A binder for this site on acetolactate synthase from Amylibacter faces a problem of mixed chemistry. Hydrophobic and aromatic side chains lie on strands bordered by acidic residues and loops, so one small surface must accommodate both groups that shun water and groups that are costly to strip of it.

The target sequence is: MIKYGAIGLLAFAGGAMAQPVPDLPSGLVVQLYDLRQIVEDGEPSLLYLGFLADDLSSVEYETASVDLDYLCENFALAEVAQSGQETDEVSIRIMDQPIAYGDADPDVKQFMSFYDITTGQCTWH

The binder is a nanobody, numbered sequentially along its chain rather than by an antibody convention, and it starts as: DVQLVESGGGSVQAGGSLRLSCAASGKTSSLWAMGWFRQAPGKEREGVAAGYVSAGGLYYADSVKGRFTVSLDNAENTVYLQMNSLKPEDTALYYCAANTKLRGGLLRPDRYNYWGQGTQVTVSS

Folding the sequences together gives this model.
Amino acid sequence: MIKYGAIGLLAFAGGAMAQPVPDLPSGLVVQLYDLRQIVEDGEPSLLYLGFLADDLSSVEYETASVDLDYLCENFALAEVAQSGQETDEVSIRIMDQPIAYGDADPDVKQFMSFYDITTGQCTWH
Amino acid sequence: DVQLVESGGGSVQAGGSLRLSCAASGKTSSLWAMGWFRQAPGKEREGVAAGYVSAGGLYYADSVKGRFTVSLDNAENTVYLQMNSLKPEDTALYYCAANTKLRGGLLRPDRYNYWGQGTQVTVSS
Repeated sequence: MIKYGAIGLLAFAGGAMAQPVPDLPSGLVVQLYDLRQIVEDGEPSLLYLGFLADDLSSVEYETASVDLDYLCENFALAEVAQSGQETDEVSIRIMDQPIAYGDADPDVKQFMSFYDITTGQCTWH
Repeated sequence: DVQLVESGGGSVQAGGSLRLSCAASGKTSSLWAMGWFRQAPGKEREGVAAGYVSAGGLYYADSVKGRFTVSLDNAENTVYLQMNSLKPEDTALYYCAANTKLRGGLLRPDRYNYWGQGTQVTVSS
């Protein structure tokens, strides 16, 4: 009787990122573009999230604000938990062209929201 | 590297109106938010009204809602404060402030890293 053999592996095509971007309530498709942990004098610590969308030309602020809240509750809080870093605040931008962190860039259509998360929930600022 | 110049302060009787202006100059491409603060003698500096340069959103202290209107001219990096139905308790030194950080809490003085010299508003009864 014979022996053999070897096998085999595997196959989990693993996730590409630490966590996937969830499907948004509006159906808008975004990609995570920039994630930064920011520490300044004093501390509250800040998590900044920049998301890139293909086209925001027809998106209204009311629709975008629902998606931003959803990203805070369903992406940002999970990132904070995974990092193990104490984080007090979250800032989220959705933009349809890349904007460097720290730039305002008023010619790019974008939406932003800001949250205090010290209670464990996303509360608007 | 950012300079803020306020104008429009003065004296007015209760019930009157004033319009303040603040122009930002210098390295304005990184300005994120602009706002108005005030400080009466013996009191802490407090946020009055503020807004984001590029992303929408206007915020007001409860004591001025319905009476004051903040507006921003994004192309000129100028913020305005229309003050209607003025009361003696609105008497204060009014400051323009600007922020280059992507954080919420726009009515908090500690969020702002550029400040004007202030313009006096005096409301007599």

All structures and outcomes described here are computed, and none has been measured. Each round makes one or more swaps in the parent sequence, the best design up to that point.

The first round tries L102I in CDR3. The leucine rests against target Y101 and M112, and its backbone hydrogen-bonds to target S91. The variant comes out behind in the prediction and cannot be placed reliably on the target. Isoleucine is just as hydrophobic but branches next to the backbone, which may crowd the approach to S91.

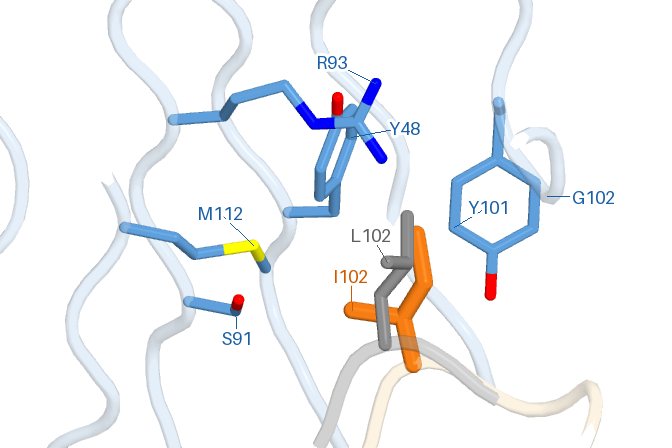
L102I with target S91, Y101 and M112; in the close-ups, the old side chain is gray, the new one orange and the target blue. Throughout, dashed lines are the polar contacts of just the one model drawn; the description keeps to bonds found in a majority of the models.

G105E replaces a CDR3 glycine that only grazes target H125. The swap is predicted to impair binding, and no dependable pose emerges. The loop may need glycine's flexibility, or the added carboxylate may be unwelcome near target E89.

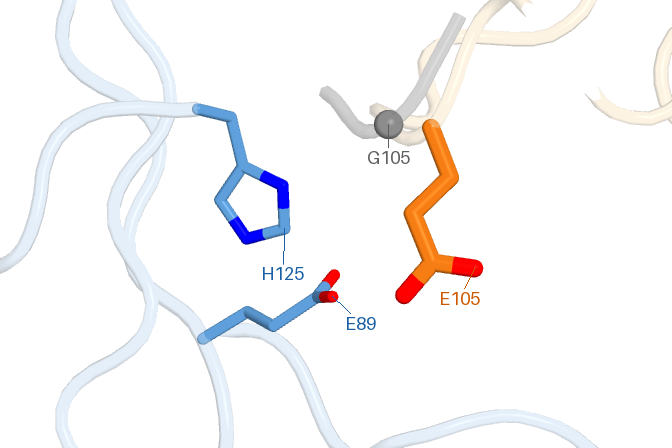
G105E with target E89 and H125.

Y59E alters a CDR2 tyrosine that likewise just brushes target H125. This design is a better predicted binder and becomes the parent sequence. The glutamate makes the same marginal contact, so the contacts leave the gain unexplained.

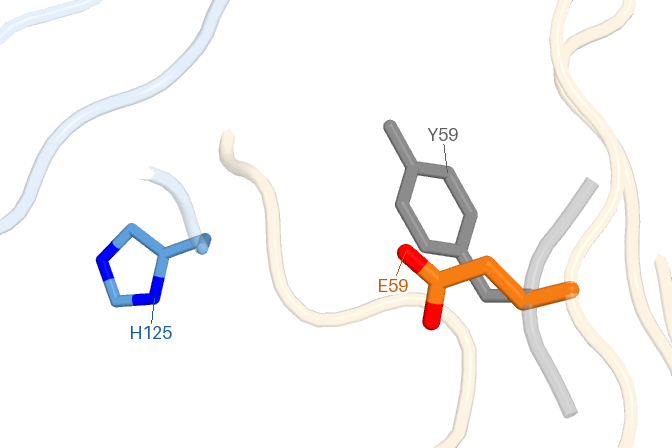
Y59E with target H125.

N99S shortens a CDR3 residue that has no lasting contact with the target. The variant scores above the parent sequence and is kept. Serine also stays clear of the target, but binder L102 now reaches target F114, suggesting that the smaller residue lets the loop settle differently.

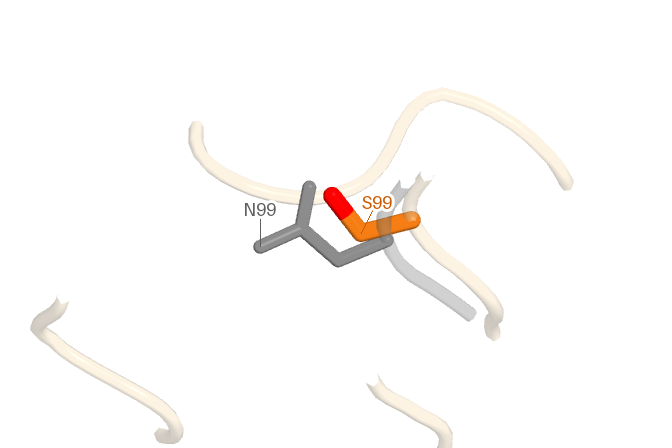
N99S, with no target residue near enough to draw.

K101R exchanges the CDR3 lysine that forms a salt bridge with target E43. The swap is expected to hurt. Arginine keeps the bridge, yet binder L102 loses touch with target F114. The bulkier guanidinium group may preserve the charge pair at the cost of displacing its neighbor.

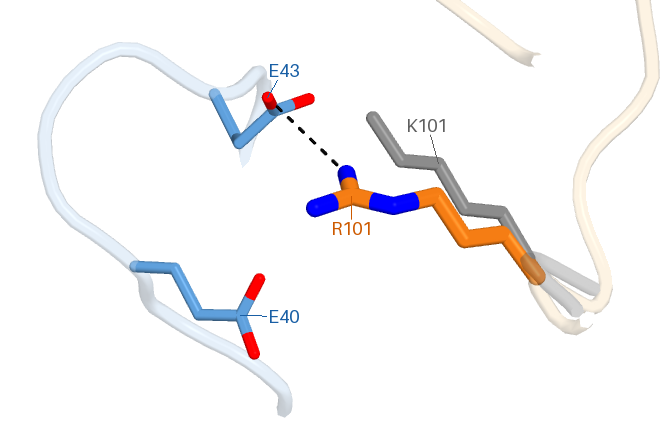
K101R with target E40 and E43.

The next round combines W32Y in CDR1 with K101R. In the current parent sequence, the tryptophan lies against target R93, G102, D103 and A104, while the lysine pairs with E43. The combination is a poorer predicted binder. Y32 touches target A104 and M112 and the salt bridge survives, but binder S29 and S54 lose their hydrogen bonds to the A104 backbone, and binder Y52 moves from F114 to M112. Since K101R is unfavorable alone, the tyrosine cannot be assigned the blame.

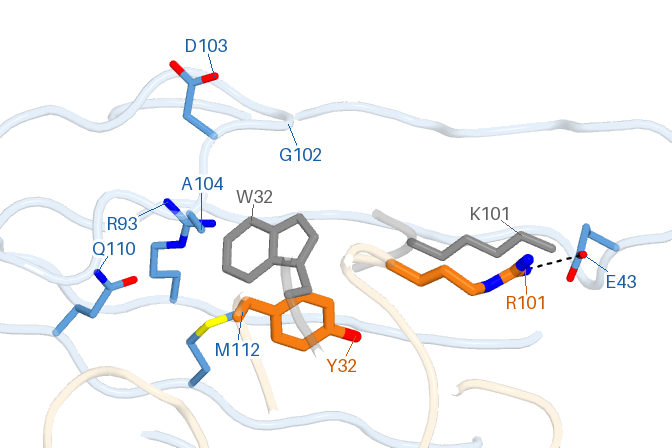
W32Y and K101R with target E43, R93, G102, D103, A104 and M112.

W32Y is then tried with G57P in CDR2 and L102F. The tryptophan has the contacts just described, and the glycine has no steady partner. The leucine sits among target Y48, Y101, M112 and F114, with its backbone bonded to S91. The trio comes out ahead in the prediction, and all three swaps are carried forward.

F102 keeps the backbone bond and lies against target Y48, S91, R93, M112 and F114. P57 meets target Y61, Y32 meets F114, and binder Y52 adds M112, although binder S54 loses its bond to A104 and A55 leaves M112. A flat ring plausibly fills the hydrophobic patch better, and proline may stiffen CDR2, but their contributions cannot be separated.

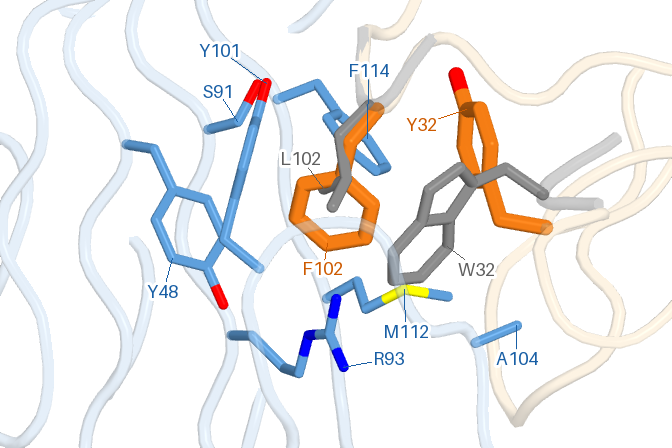
L102F and W32Y with target Y48, S91, R93, A104, M112 and F114.

S30N, S54T and R103F together alter all three CDRs. S30 skims target G102 and A104, and S54 hydrogen-bonds to target Q110. R103 forms a salt bridge with target E89, bonds to the P44 backbone and leans on L46. The design scores far below the parent sequence, with no trustworthy placement. Losing the arginine is a likely cause, since phenylalanine offers neither charge nor a side-chain hydrogen-bond donor, but the other swaps may contribute.

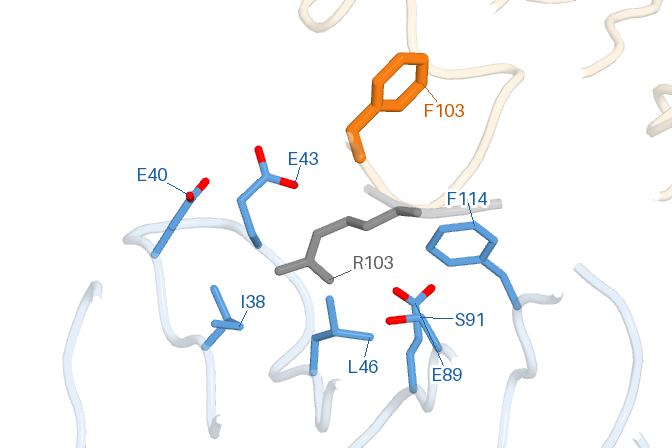
R103F with target E40, E43, L46 and E89.

V53A and S54D change adjacent CDR2 residues, the valine touching target P106 and the serine bonded to target Q110. The pair is predicted to improve binding and enters the parent sequence. A53 retains P106 and gains a backbone hydrogen bond to Q110. D54 lies along target Q110, F111 and M112, bonding to the M112 backbone, while binder A55 gains contact with K109 and a backbone-to-backbone bond with Q110. Together the swaps appear to draw CDR2 against the target strand, with a small residue making room and a carboxylate accepting a hydrogen bond.

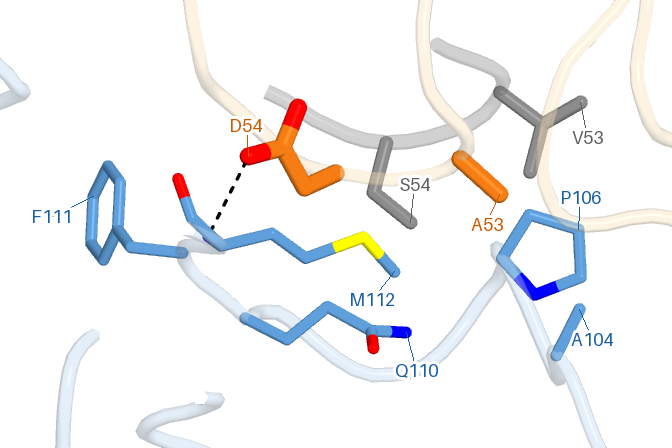
S54D and V53A with target P106, Q110, F111 and M112.

Y52W enlarges the CDR2 ring that rests on target M112 and F114. The result is a much poorer predicted binder. Tryptophan reaches the same partners, but binder A53 loses both P106 and its bond to Q110, and A55 loses K109. The larger ring probably pries the adjoining loop away from the strand.

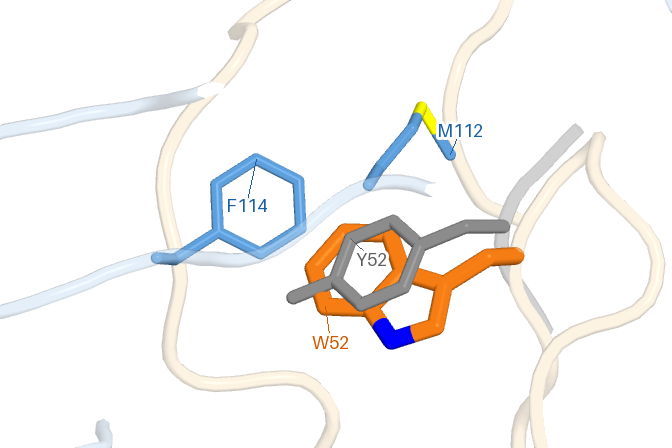
Y52W with target M112 and F114.

Y52N and F102H replace two aromatic residues that share target M112 and F114, with F102 also touching Y48, S91 and R93. The variant falls far behind in the prediction and finds no convincing pose. Both replacements are smaller and more polar, so they presumably cover the hydrophobic patch poorly, though either could be responsible.

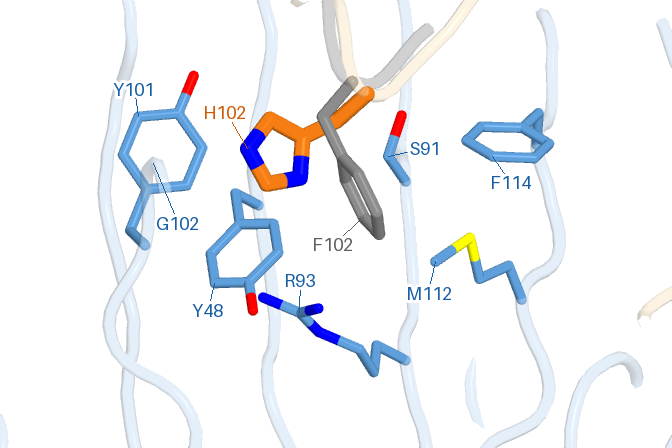
F102H, laid onto the parent sequence's pose, with target Y48, S91, R93, M112 and F114.

F102K changes only the phenylalanine in that patch. It is expected to hurt greatly, and the binder's position becomes uncertain. Lysine likely brings a charge into hydrophobic surroundings, close to the like charge of target R93.

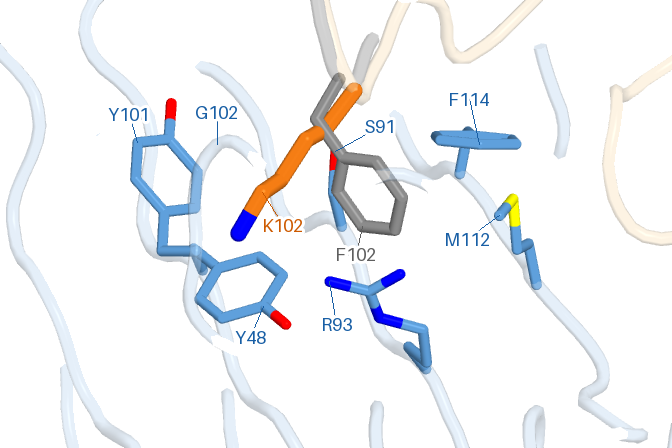
F102K, laid onto the parent sequence's pose, with target Y48, R93, M112 and F114.

S29T and S30A modify CDR1, where S29 bonds backbone to backbone with target A104 and S30 lightly touches G102 and A104. The design scores about level with the parent sequence, which is retained. The contacts are unchanged, as might be expected when the hydrogen bond does not use a side chain.

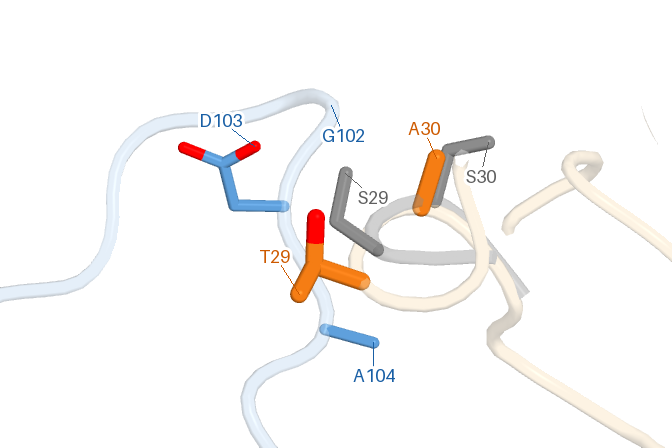
S29T and S30A with target G102, D103 and A104.

K101Y replaces the lysine that lies against target E43 and pairs with its charge. The swap is predicted to impair binding severely. The tyrosine finds no consistent partner, and the whole binder shifts. Together with the arginine result, this suggests that the position needs both a positive charge and a slender shape.

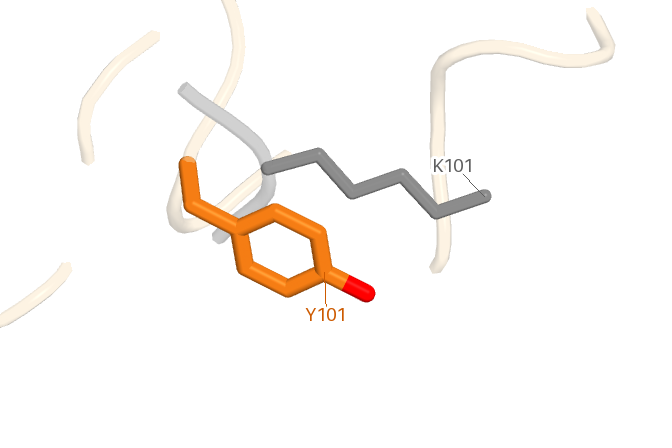
K101Y, with the old binder laid onto the new pose and no target residue near enough to draw.

F102W, G104D and R111Q all fall in CDR3. F102 occupies the hydrophobic patch, G104 grazes target F114 and H125, and R111 forms a salt bridge with target E89. The variant comes out far behind in the prediction and yields no reliable complex. An oversized ring, a lost glycine and a shift toward negative charge beside acidic residues are all plausible causes.

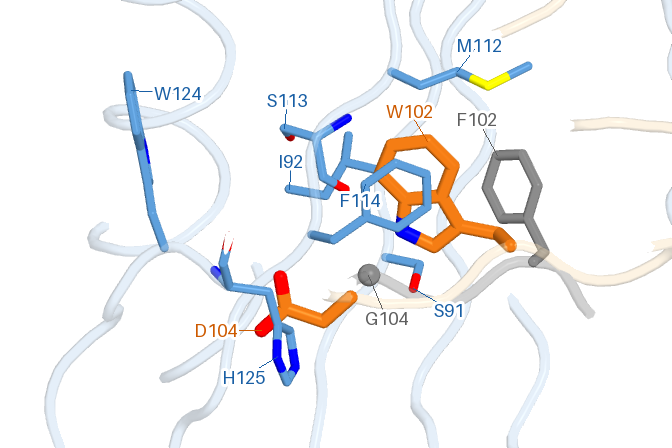
F102W and G104D, laid onto the parent sequence's pose, with target S91, M112, F114 and H125.

A55V and G104V introduce valines into CDR2 and CDR3. A55 touches target K109 and F111 and bonds to the Q110 backbone, while G104 has only its faint contacts with F114 and H125. The design scores far below the parent sequence, without a credible pose. Branched side chains may block the close approach of either loop, and this round cannot tell which.

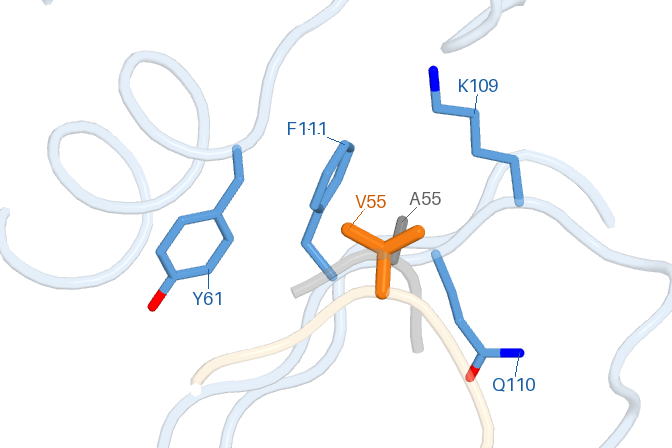
A55V with target Y61, K109, Q110 and F111.

The best design overall carries W32Y, V53A, S54D, G57P, Y59E, N99S and L102F. It is a far better predicted binder than the starting nanobody, and its interface is modelled with confidence. In that model, Y32 hydrogen-bonds to the backbone of target G102 and D103, and framework residue N74 touches target P106.

Its sequence is: DVQLVESGGGSVQAGGSLRLSCAASGKTSSLYAMGWFRQAPGKEREGVAAGYADAGPLEYADSVKGRFTVSLDNAENTVYLQMNSLKPEDTALYYCAASTKFRGGLLRPDRYNYWGQGTQVTVSS

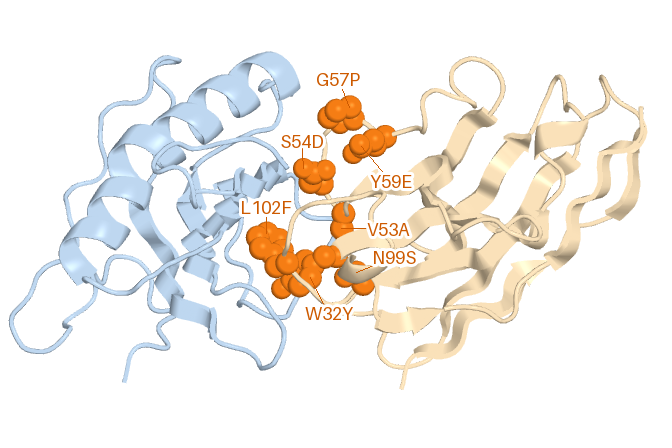
The final complex, with the target pale blue, the binder pale orange and side chains that differ from the start as orange spheres.

For this target, the predictions favor a hydrophobic center with hydrogen bonds and charge pairs around it. Binder F102 and Y52 cover target M112 and F114 with single aromatic rings. Position 102 also accepts leucine, but isoleucine or lysine there, and tryptophan at 52, are disfavored. Compact residues at binder positions 53 to 55, with aspartate in the middle, follow the target strand from Q110 to M112. P57 rests on target Y61, while Y32 and the backbone of binder residue 29 hold the target loop from G102 to A104.

On the acidic side, the favored design keeps lysine at 101 for target E43, arginine at 103 for E40 and E89, and arginine at 111 for E89, though only the lysine is tested on its own. Serine at 99 and glutamate at 59 are favored despite little or no direct contact, and positions 29 and 30 tolerate the modest changes tried. The predictions argue against removing the positive charges, making the central rings polar, or adding bulk at A55 and the CDR3 glycines 104 and 105, with the caution that several of these changes are seen only in combination.